The target is a TerB family tellurite resistance protein from Gammaproteobacteria.

Target sequence: MLSKWLSRLNAHPDQDPAHQGDVSLATALLLHEVAVADTAQDAVETDQVLQEISDAFGLSAEQAATLKRQSAVEAERTVSLHGVVEALNASLDAEGKRHLCARLWRVAFADGHLDPQEEGLIRKLADLLFIPHPVFVQEKLKAEAARVPGPSGA

Starting minibinder sequence: MRDEELIDIVVRFVADLLKAFRAFKRKAKRDGKSGGSSSIEEAMRIFFREARRAFRSLRRALRRFRRS

Modelled complex:
Amino acid sequence: MLSKWLSRLNAHPDQDPAHQGDVSLATALLLHEVAVADTAQDAVETDQVLQEISDAFGLSAEQAATLKRQSAVEAERTVSLHGVVEALNASLDAEGKRHLCARLWRVAFADGHLDPQEEGLIRKLADLLFIPHPVFVQEKLKAEAARVPGPSGA
Amino acid sequence: MRDEELIDIVVRFVADLLKAFRAFKRKAKRDGKSGGSSSIEEAMRIFFREARRAFRSLRRALRRFRRS
């Protein structure tokens, strides 16, 4: 699962080495967030995520063990995304989730541009919230159309 | 109104993460031109610090929400 996501992220056409650095870091961010979010409910998947991060960044066995220890400590002191998802599912119906989705897309487009890695983060959260794909796409299009284009009036 | 407060908490958290991620991408792009791997490692440390800060803020806001 994680390796498929990494392959999709790396499959974006880019001949610029700086973009490869961006892809690696986007991967590290999402892997860190997934590890923190999943620690409360799926220790096996958390271990797989931390191993993928260790491999992607060339960490030694000692550095990987340190990362795993730090990640576990942070998970104990940080509300995981699973806890957020449970609270949202208990509190929001479909209309509330659509409203949340619309707000998330509005924030995502606040800089005027959203690239595929940033969209992937929002899609991951929407998947955890069980937001239907048609709603996800419709709210994206609404927010994209509603944003003010910065440089172009053309 | 409790639904809207919960939505606001989550939206702020995602906004903080996106802001930190975008700042990192800009720095990594500039430092990639200079070619230092230690520079990207420093950018990662800064990003994880900002991400940890965002998670701490989320935790604090959710604790207040559950109490109210």
């Amino acid at each position: 699962m994680l390796s498929k996501w990494l392959s999709r992220l790396n499959a974006h056409p880019d001949q610029d080495p700086a973009h490869q650095g961006d892809v690696s870091l986007a991967t590290a961010l999402l892997l860190h967030e997934v590890a923190v979010a999943d620690t409360a409910q799926d220790a096996v998947e958390t271990d797989q995520v931390l191993q993928e991060i260790s491999d992607a960044f060339g960490l030694s066995a000692e550095q990987a063990a340190t990362l795993k220890r730090q990640s576990a400590v942070e998970a104990e002191r940080t509300v995981s995304l699973h806890g957020v998802v449970e609270a949202l599912n208990a509190s929001l119906d479909a209309e509330g989730k659509r409203h949340l989705c619309a707000r998330l897309w509005r924030v995502a487009f606040a800089d005027g541009h959203l690239d595929p890695q940033e969209e992937g983060l929002i899609r991951k959260l929407a998947d955890l919230l069980f937001i239907p794909h048609p709603v996800f796409v419709q709210e994206k299009l609404k927010a994209e159309a509603a944003r003010v284009p910065g440089p172009s009036g053309a | 109104m409790r639904d809207e407060e919960l939505i606001d908490i989550v939206v702020r958290f995602v906004a903080d993460l996106l802001k930190a991620f975008r700042a990192f991408k800009r720095k990594a792009k500039r430092d990639g031109k200079s070619g230092g791997s230690s520079s990207i490692e420093e950018a990662m440390r800064i990003f994880f610090r900002e991400a940890r800060r965002a998670f701490r803020s989320l935790r604090r806001a959710l604790r207040r929400f559950r109490r109210s």

Every structure described here, and every gain, loss or lack of change, is a computational estimate rather than a measurement.

The first candidate puts F24T and L62E into the binder, and predicted binding is essentially unchanged. On binder helix 2, L62 rests against target V84, while the glutamate only grazes target G83, V84 and A87. On helix 1, F24 has no consistent partner, and threonine just reaches target L25 and L29. Neither new residue makes a substantial contact, and the starting design remains the baseline.

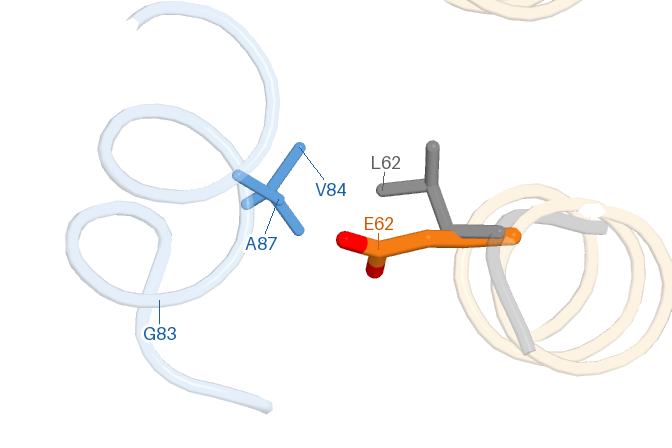
L62E near target G83, V84 and A87, with the old binder overlaid on the new pose, the old side chain gray, the new one orange and target residues blue. In every panel, a dashed line is a polar contact in that particular model; the description keeps to bonds found in a majority of the models.

D3W has a neutral predicted effect. The aspartate, near the start of binder helix 1, lies against target L92. A large aromatic might seem a natural partner for leucine, but this candidate cannot be placed reliably, so there is no evidence of such a contact. D3 stays.

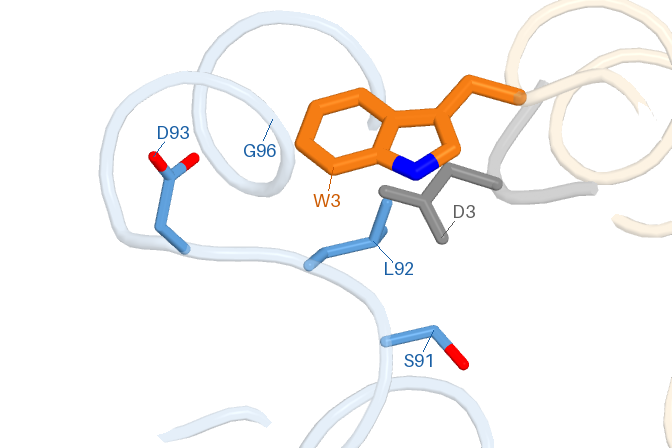
D3W with target S91, L92, D93 and G96.

Combining L6A with L58Y gives a poorer predicted binder. In the baseline, binder L6 meets target L88 and binder L58 meets target V84, so both helices cover one hydrophobic stretch. Alanine may leave a gap and tyrosine may crowd the site, but the new arrangement is uncertain and the two effects cannot be separated.

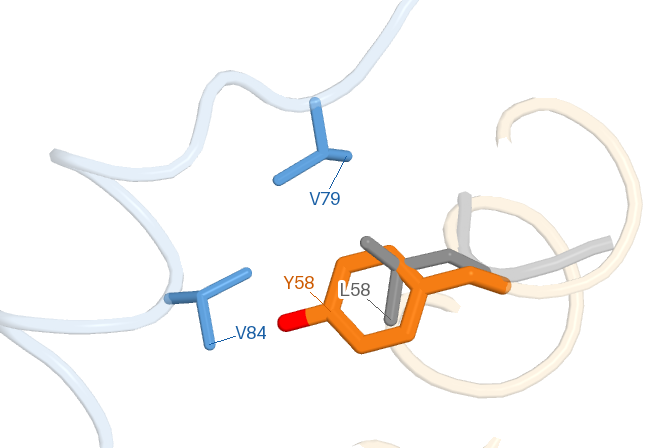
L58Y beside target V79 and V84, with the candidate overlaid on the earlier design's pose.

L6G with L58V, at the same positions, is predicted to impair binding. This time the side chains facing target L88 and V84 both shrink, and glycine also tends to destabilize helices. No dependable structure emerges, but the two candidates together suggest that at least one of these leucines matters. Both are retained.

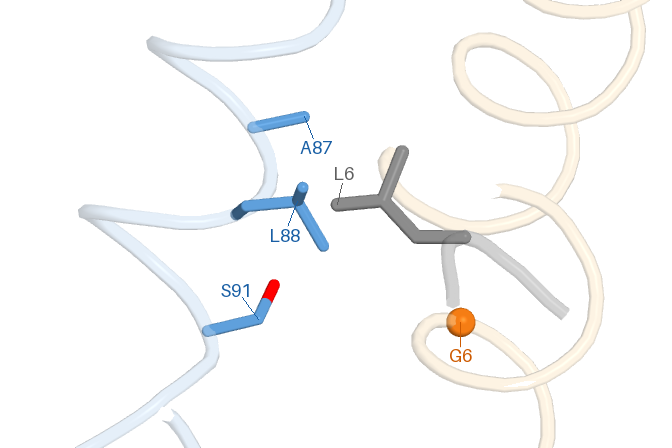
L6G opposite target A87, L88 and S91.

The candidate carrying L17I and K25A is expected to be a weaker binder. Binder K25 forms salt bridges with target D115 and E118, which alanine cannot do, whereas binder L17 has no regular target contact. Lost charge pairing is a plausible cause, although the beta-branched isoleucine could also disturb helix 1. The candidate's placement is too uncertain to decide, and the baseline stands.

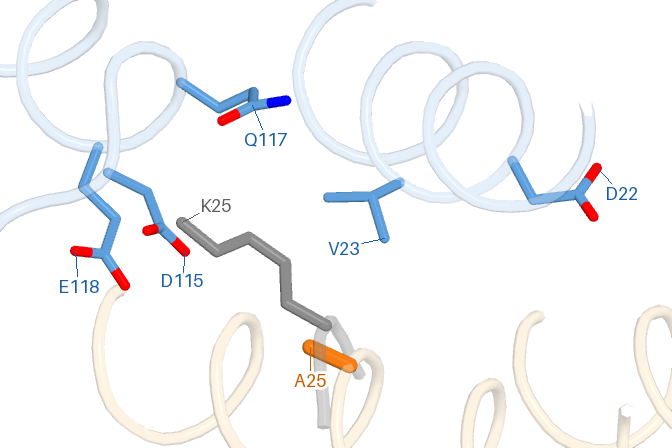
K25A with target D22, V23, D115, Q117 and E118.

For I7Y plus L18W, the predicted effect is negative. Binder I7 nestles among target L92, H99 and L100, and binder L18 sits against target A108 and E118. Both substitutions add considerable bulk to the contact face of helix 1, so one or both rings may fail to fit. That is an inference without a reliable model of the complex, and neither is kept.

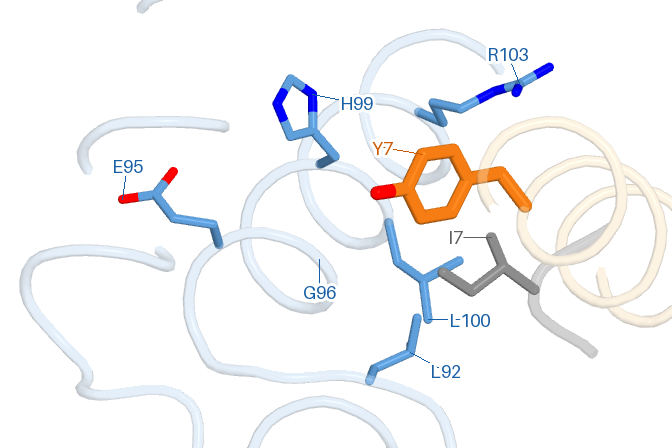
I7Y among target L92, E95, G96, H99, L100 and R103.

F65W makes a better predicted binder. Near the end of binder helix 2, the phenylalanine has no lasting contact with the target, while tryptophan lies against target S91. The longer ring system probably bridges a gap at the edge of the interface while keeping the position aromatic. This candidate becomes the baseline.

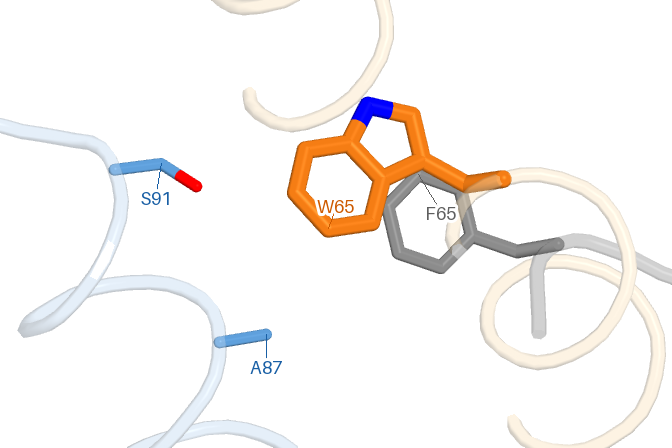
F65W next to target A87 and S91.

Adding D3L and A28S is predicted to impair binding. Beforehand, binder D3 touches target L92 and binder A28 only brushes target D22; afterwards, the binding geometry is unresolved. Aspartate is often favorable near the start of a helix, and serine supports helices less well than alanine, but the contacts do not explain the decline. Both substitutions are dropped.

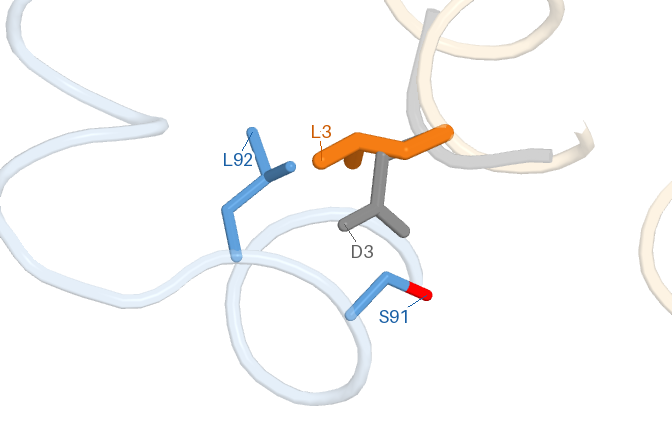
D3L near target S91 and L92, with the candidate superimposed on the earlier design's pose.

With F21W and F55Q, the design is expected to be a much stronger binder. Binder F21 contacts target A26, L30, Q117 and E118. Tryptophan keeps the last two, exchanges the others for target S24 and T27, and hydrogen bonds to target D115. Its ring NH offers a donor that phenylalanine lacks, which plausibly suits this polar, acidic patch. On helix 2, F55 skims target L81, and glutamine makes similarly faint contact with target V34, T78 and V79.

The binder also shifts, bringing its F13, F48 and R52 against target L81, E74 and R77, respectively. W21 has the more persuasive chemistry, but the gain belongs to the pair, and both substitutions enter the baseline.

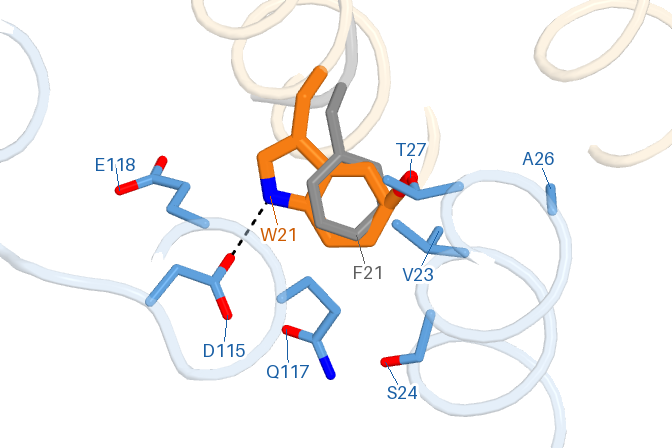
F21W with target V23, S24, A26, T27, D115, Q117 and E118.

L18F together with S37F is predicted to improve binding. At binder position 18, phenylalanine preserves leucine's contacts with target V107, A108 and E118 and extends to target L121 and I122. On helix 2, S37 has no stable partner, whereas F37 meets target L59 and Q63. The binder moves again, and its F47 and R59 lose their contacts with target L30 and V79, respectively.

Either new ring could help by burying more nonpolar surface. The earlier L18W candidate therefore did not rule out aromatics at this position: it had a larger ring and also carried I7Y. Both L18F and S37F are carried forward.

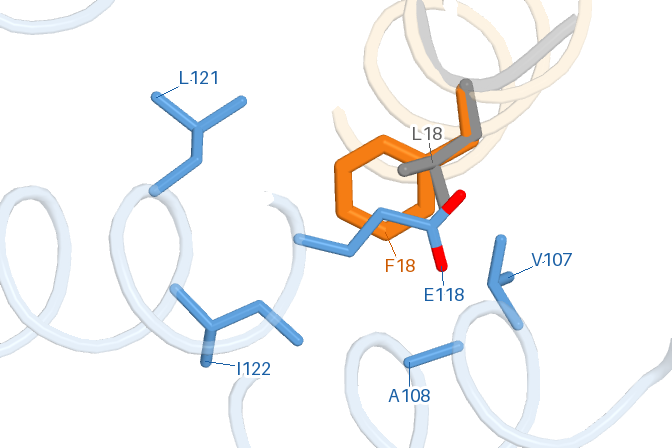
L18F among target V107, A108, E118, L121 and I122.

D3Q leaves predicted binding about where it was. Glutamine leans on target L92 just as aspartate does, which suggests that this contact does not need a negative charge. The baseline keeps D3.

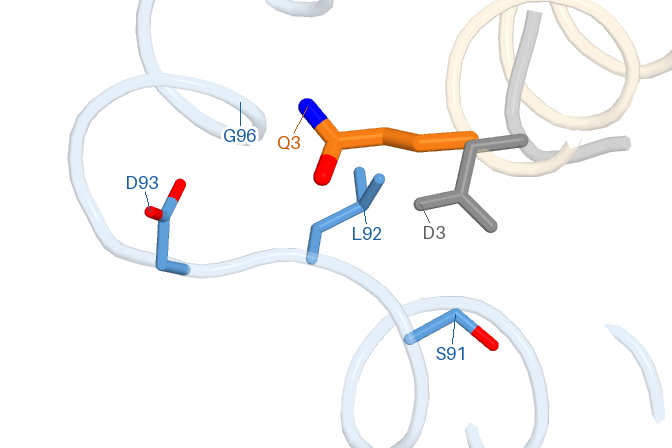
D3Q alongside target S91, L92, D93 and G96.

The predicted effect of F13L with R59N is neutral. Binder F13 now only grazes target L81, and leucine settles against target V79 instead. Binder R59 sits close to the similarly charged target R77, while asparagine makes no persistent contact. Removing a possible repulsion sounds useful, but exposed arginines can often bend away from each other, which may limit the benefit. Neither substitution is adopted.

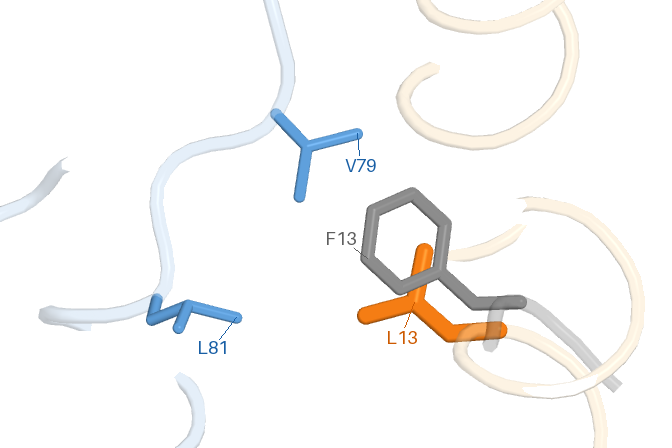
F13L near target V79 and L81.

A28L plus G32K yields a comparable predicted binder. These positions, at the far end of binder helix 1, have no consistent partners in the baseline. Leucine reaches target V23 and lysine reaches target H19. Elsewhere, binder Q55 gains a hydrogen bond to the backbone of target V34, and binder R59 touches target V79. The added contacts may be too peripheral to matter, and the baseline is unchanged.

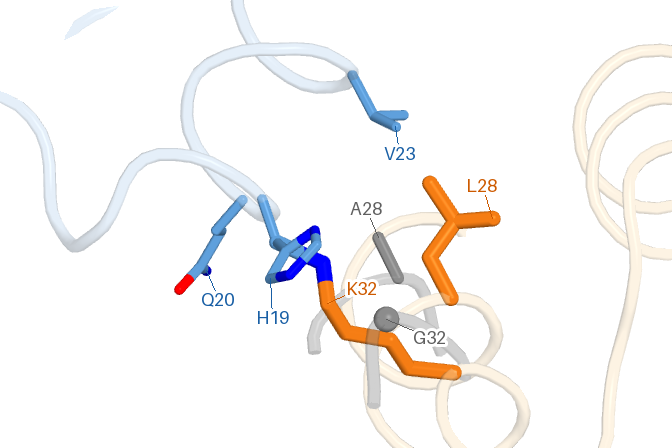
G32K and A28L with target H19, Q20 and V23.

G32K alone is predicted neither to improve nor to impair binding. Like the glycine it replaces, the lysine finds no regular partner on the target. Its contact with target H19 in the previous candidate thus looks incidental or dependent on context, and G32 stays.

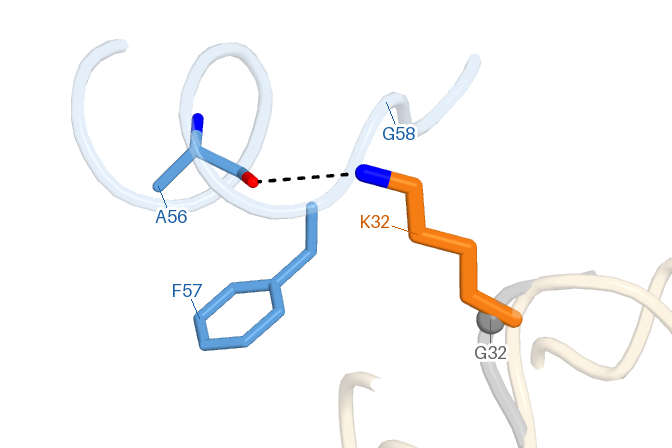
G32K with target A56, F57 and G58, the old binder overlaid on the new pose.

A candidate with V14I and F47Y is expected to bind about as well as the baseline. The extra carbon at binder position 14 keeps the contact with target L104 and adds target L125. Meanwhile, binder F47 rests on target L31, but tyrosine only brushes target L31 and A35. A small gain and a small loss could be cancelling, or both could be negligible. The pair is not kept.

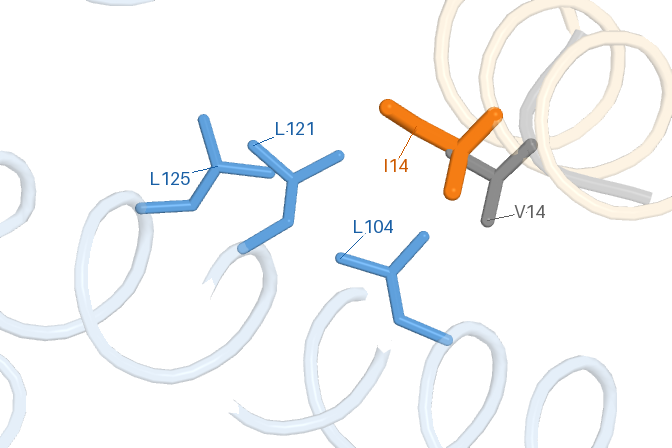
V14I facing target L104, L121 and L125.

V10L and K29N together make little difference to predicted binding. Leucine occupies the same hydrophobic site as binder V10, formed by target V84, L88 and L100, and binder position 29 has no steady partner with either residue. Binder L62 picks up target G83 while binder I7 loses target H99. The site appears to accept a slightly larger aliphatic group without rewarding it, and the baseline holds.

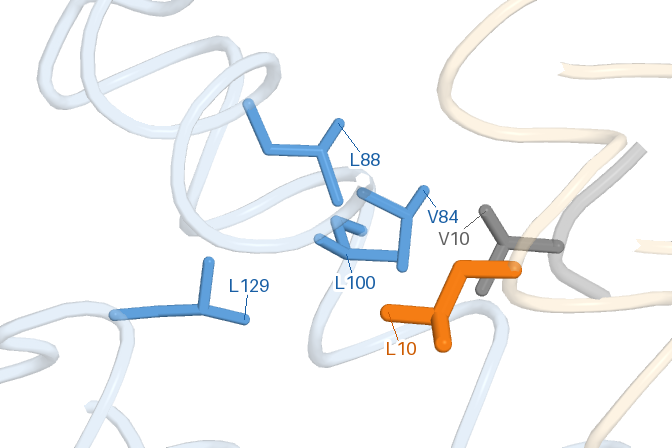
V10L among target V84, L88, L100 and L129.

Pairing F48N with Q55F has a neutral predicted effect. Binder F48 lies against target E74, whereas asparagine only skims target Q70. Restoring phenylalanine at binder position 55 trades contact with target R77 for target A35 and T78. This hints that Q55 is not essential to the earlier large gain, although the accompanying F48N prevents a clean comparison. F48 and Q55 remain.

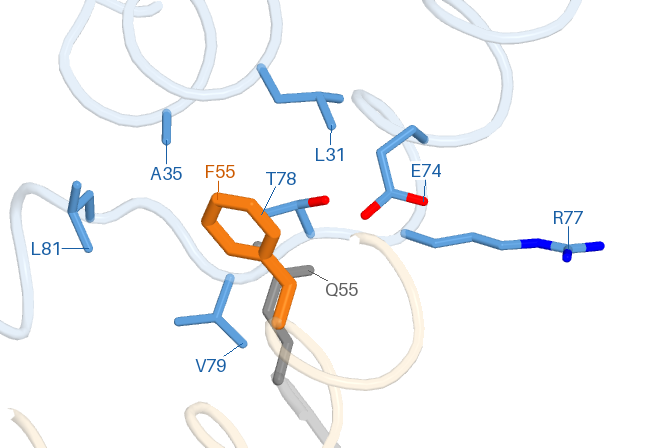
Q55F with target L31, A35, E74, R77, T78, V79 and L81.

F47Y by itself gives a similar predicted binder. The phenylalanine's contact with target L31 gives way to a glancing one between tyrosine and target H32. The hydroxyl seems tolerated without adding anything, which suggests that V14I was also close to neutral in the earlier pairing. F47 is retained.

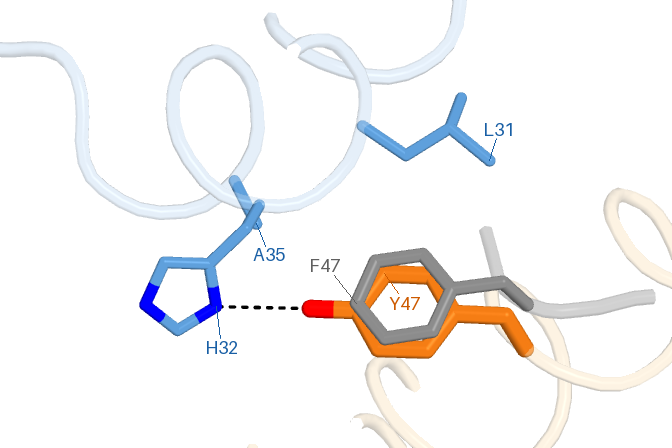
F47Y beside target L31, H32 and A35.

The best design overall carries L18F, F21W, S37F, F55Q and F65W. It is a far better predicted binder than the starting design, and its interface is modelled with confidence.

Final sequence: MRDEELIDIVVRFVADLFKAWRAFKRKAKRDGKSGGFSSIEEAMRIFFREARRAQRSLRRALRRWRRS

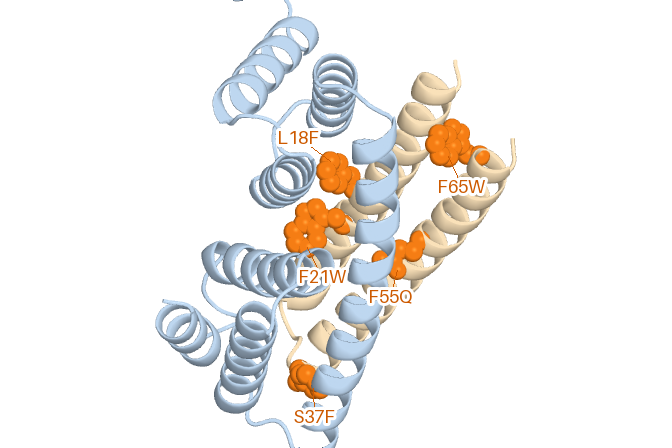
The whole final complex, with the target pale blue, the binder pale orange and the side chains that differ from the start as orange spheres.

For this target, the predictions favor a hydrophobic stripe along binder helix 1. Binder L6, I7, V10, V14 and A15 cover a surface that includes target V84, L88, L92, L100, L104 and V107, with binder L58 and L62 joining from helix 2 at target V84. Aliphatic side chains suit this stripe, and modest enlargement at binder positions 10 and 14 brings no evident benefit. Complementary charges flank it: binder D8 pairs with target R103, binder R22 and K25 with the acidic patch of target D111, D115 and E118, and binder R52 with target E74.

Every predicted gain includes an aromatic that reaches new target surface. Binder F18 extends to target L121 and I122, binder W21 combines ring contact with a hydrogen bond to target D115, binder F37 meets target L59 and Q63, and binder W65 reaches target S91. Only W65 is shown to help on its own.

The predictions disfavor replacing binder L6 and L58 together, placing bulky rings at both 7 and 18, and the combinations L17I with K25A and D3L with A28S, though no single substitution can be blamed. Extra contacts from binder positions 28 and 32 earn nothing clear. What the predictions favor is an intact aliphatic stripe and its salt bridges, with aromatics where the target has room for them.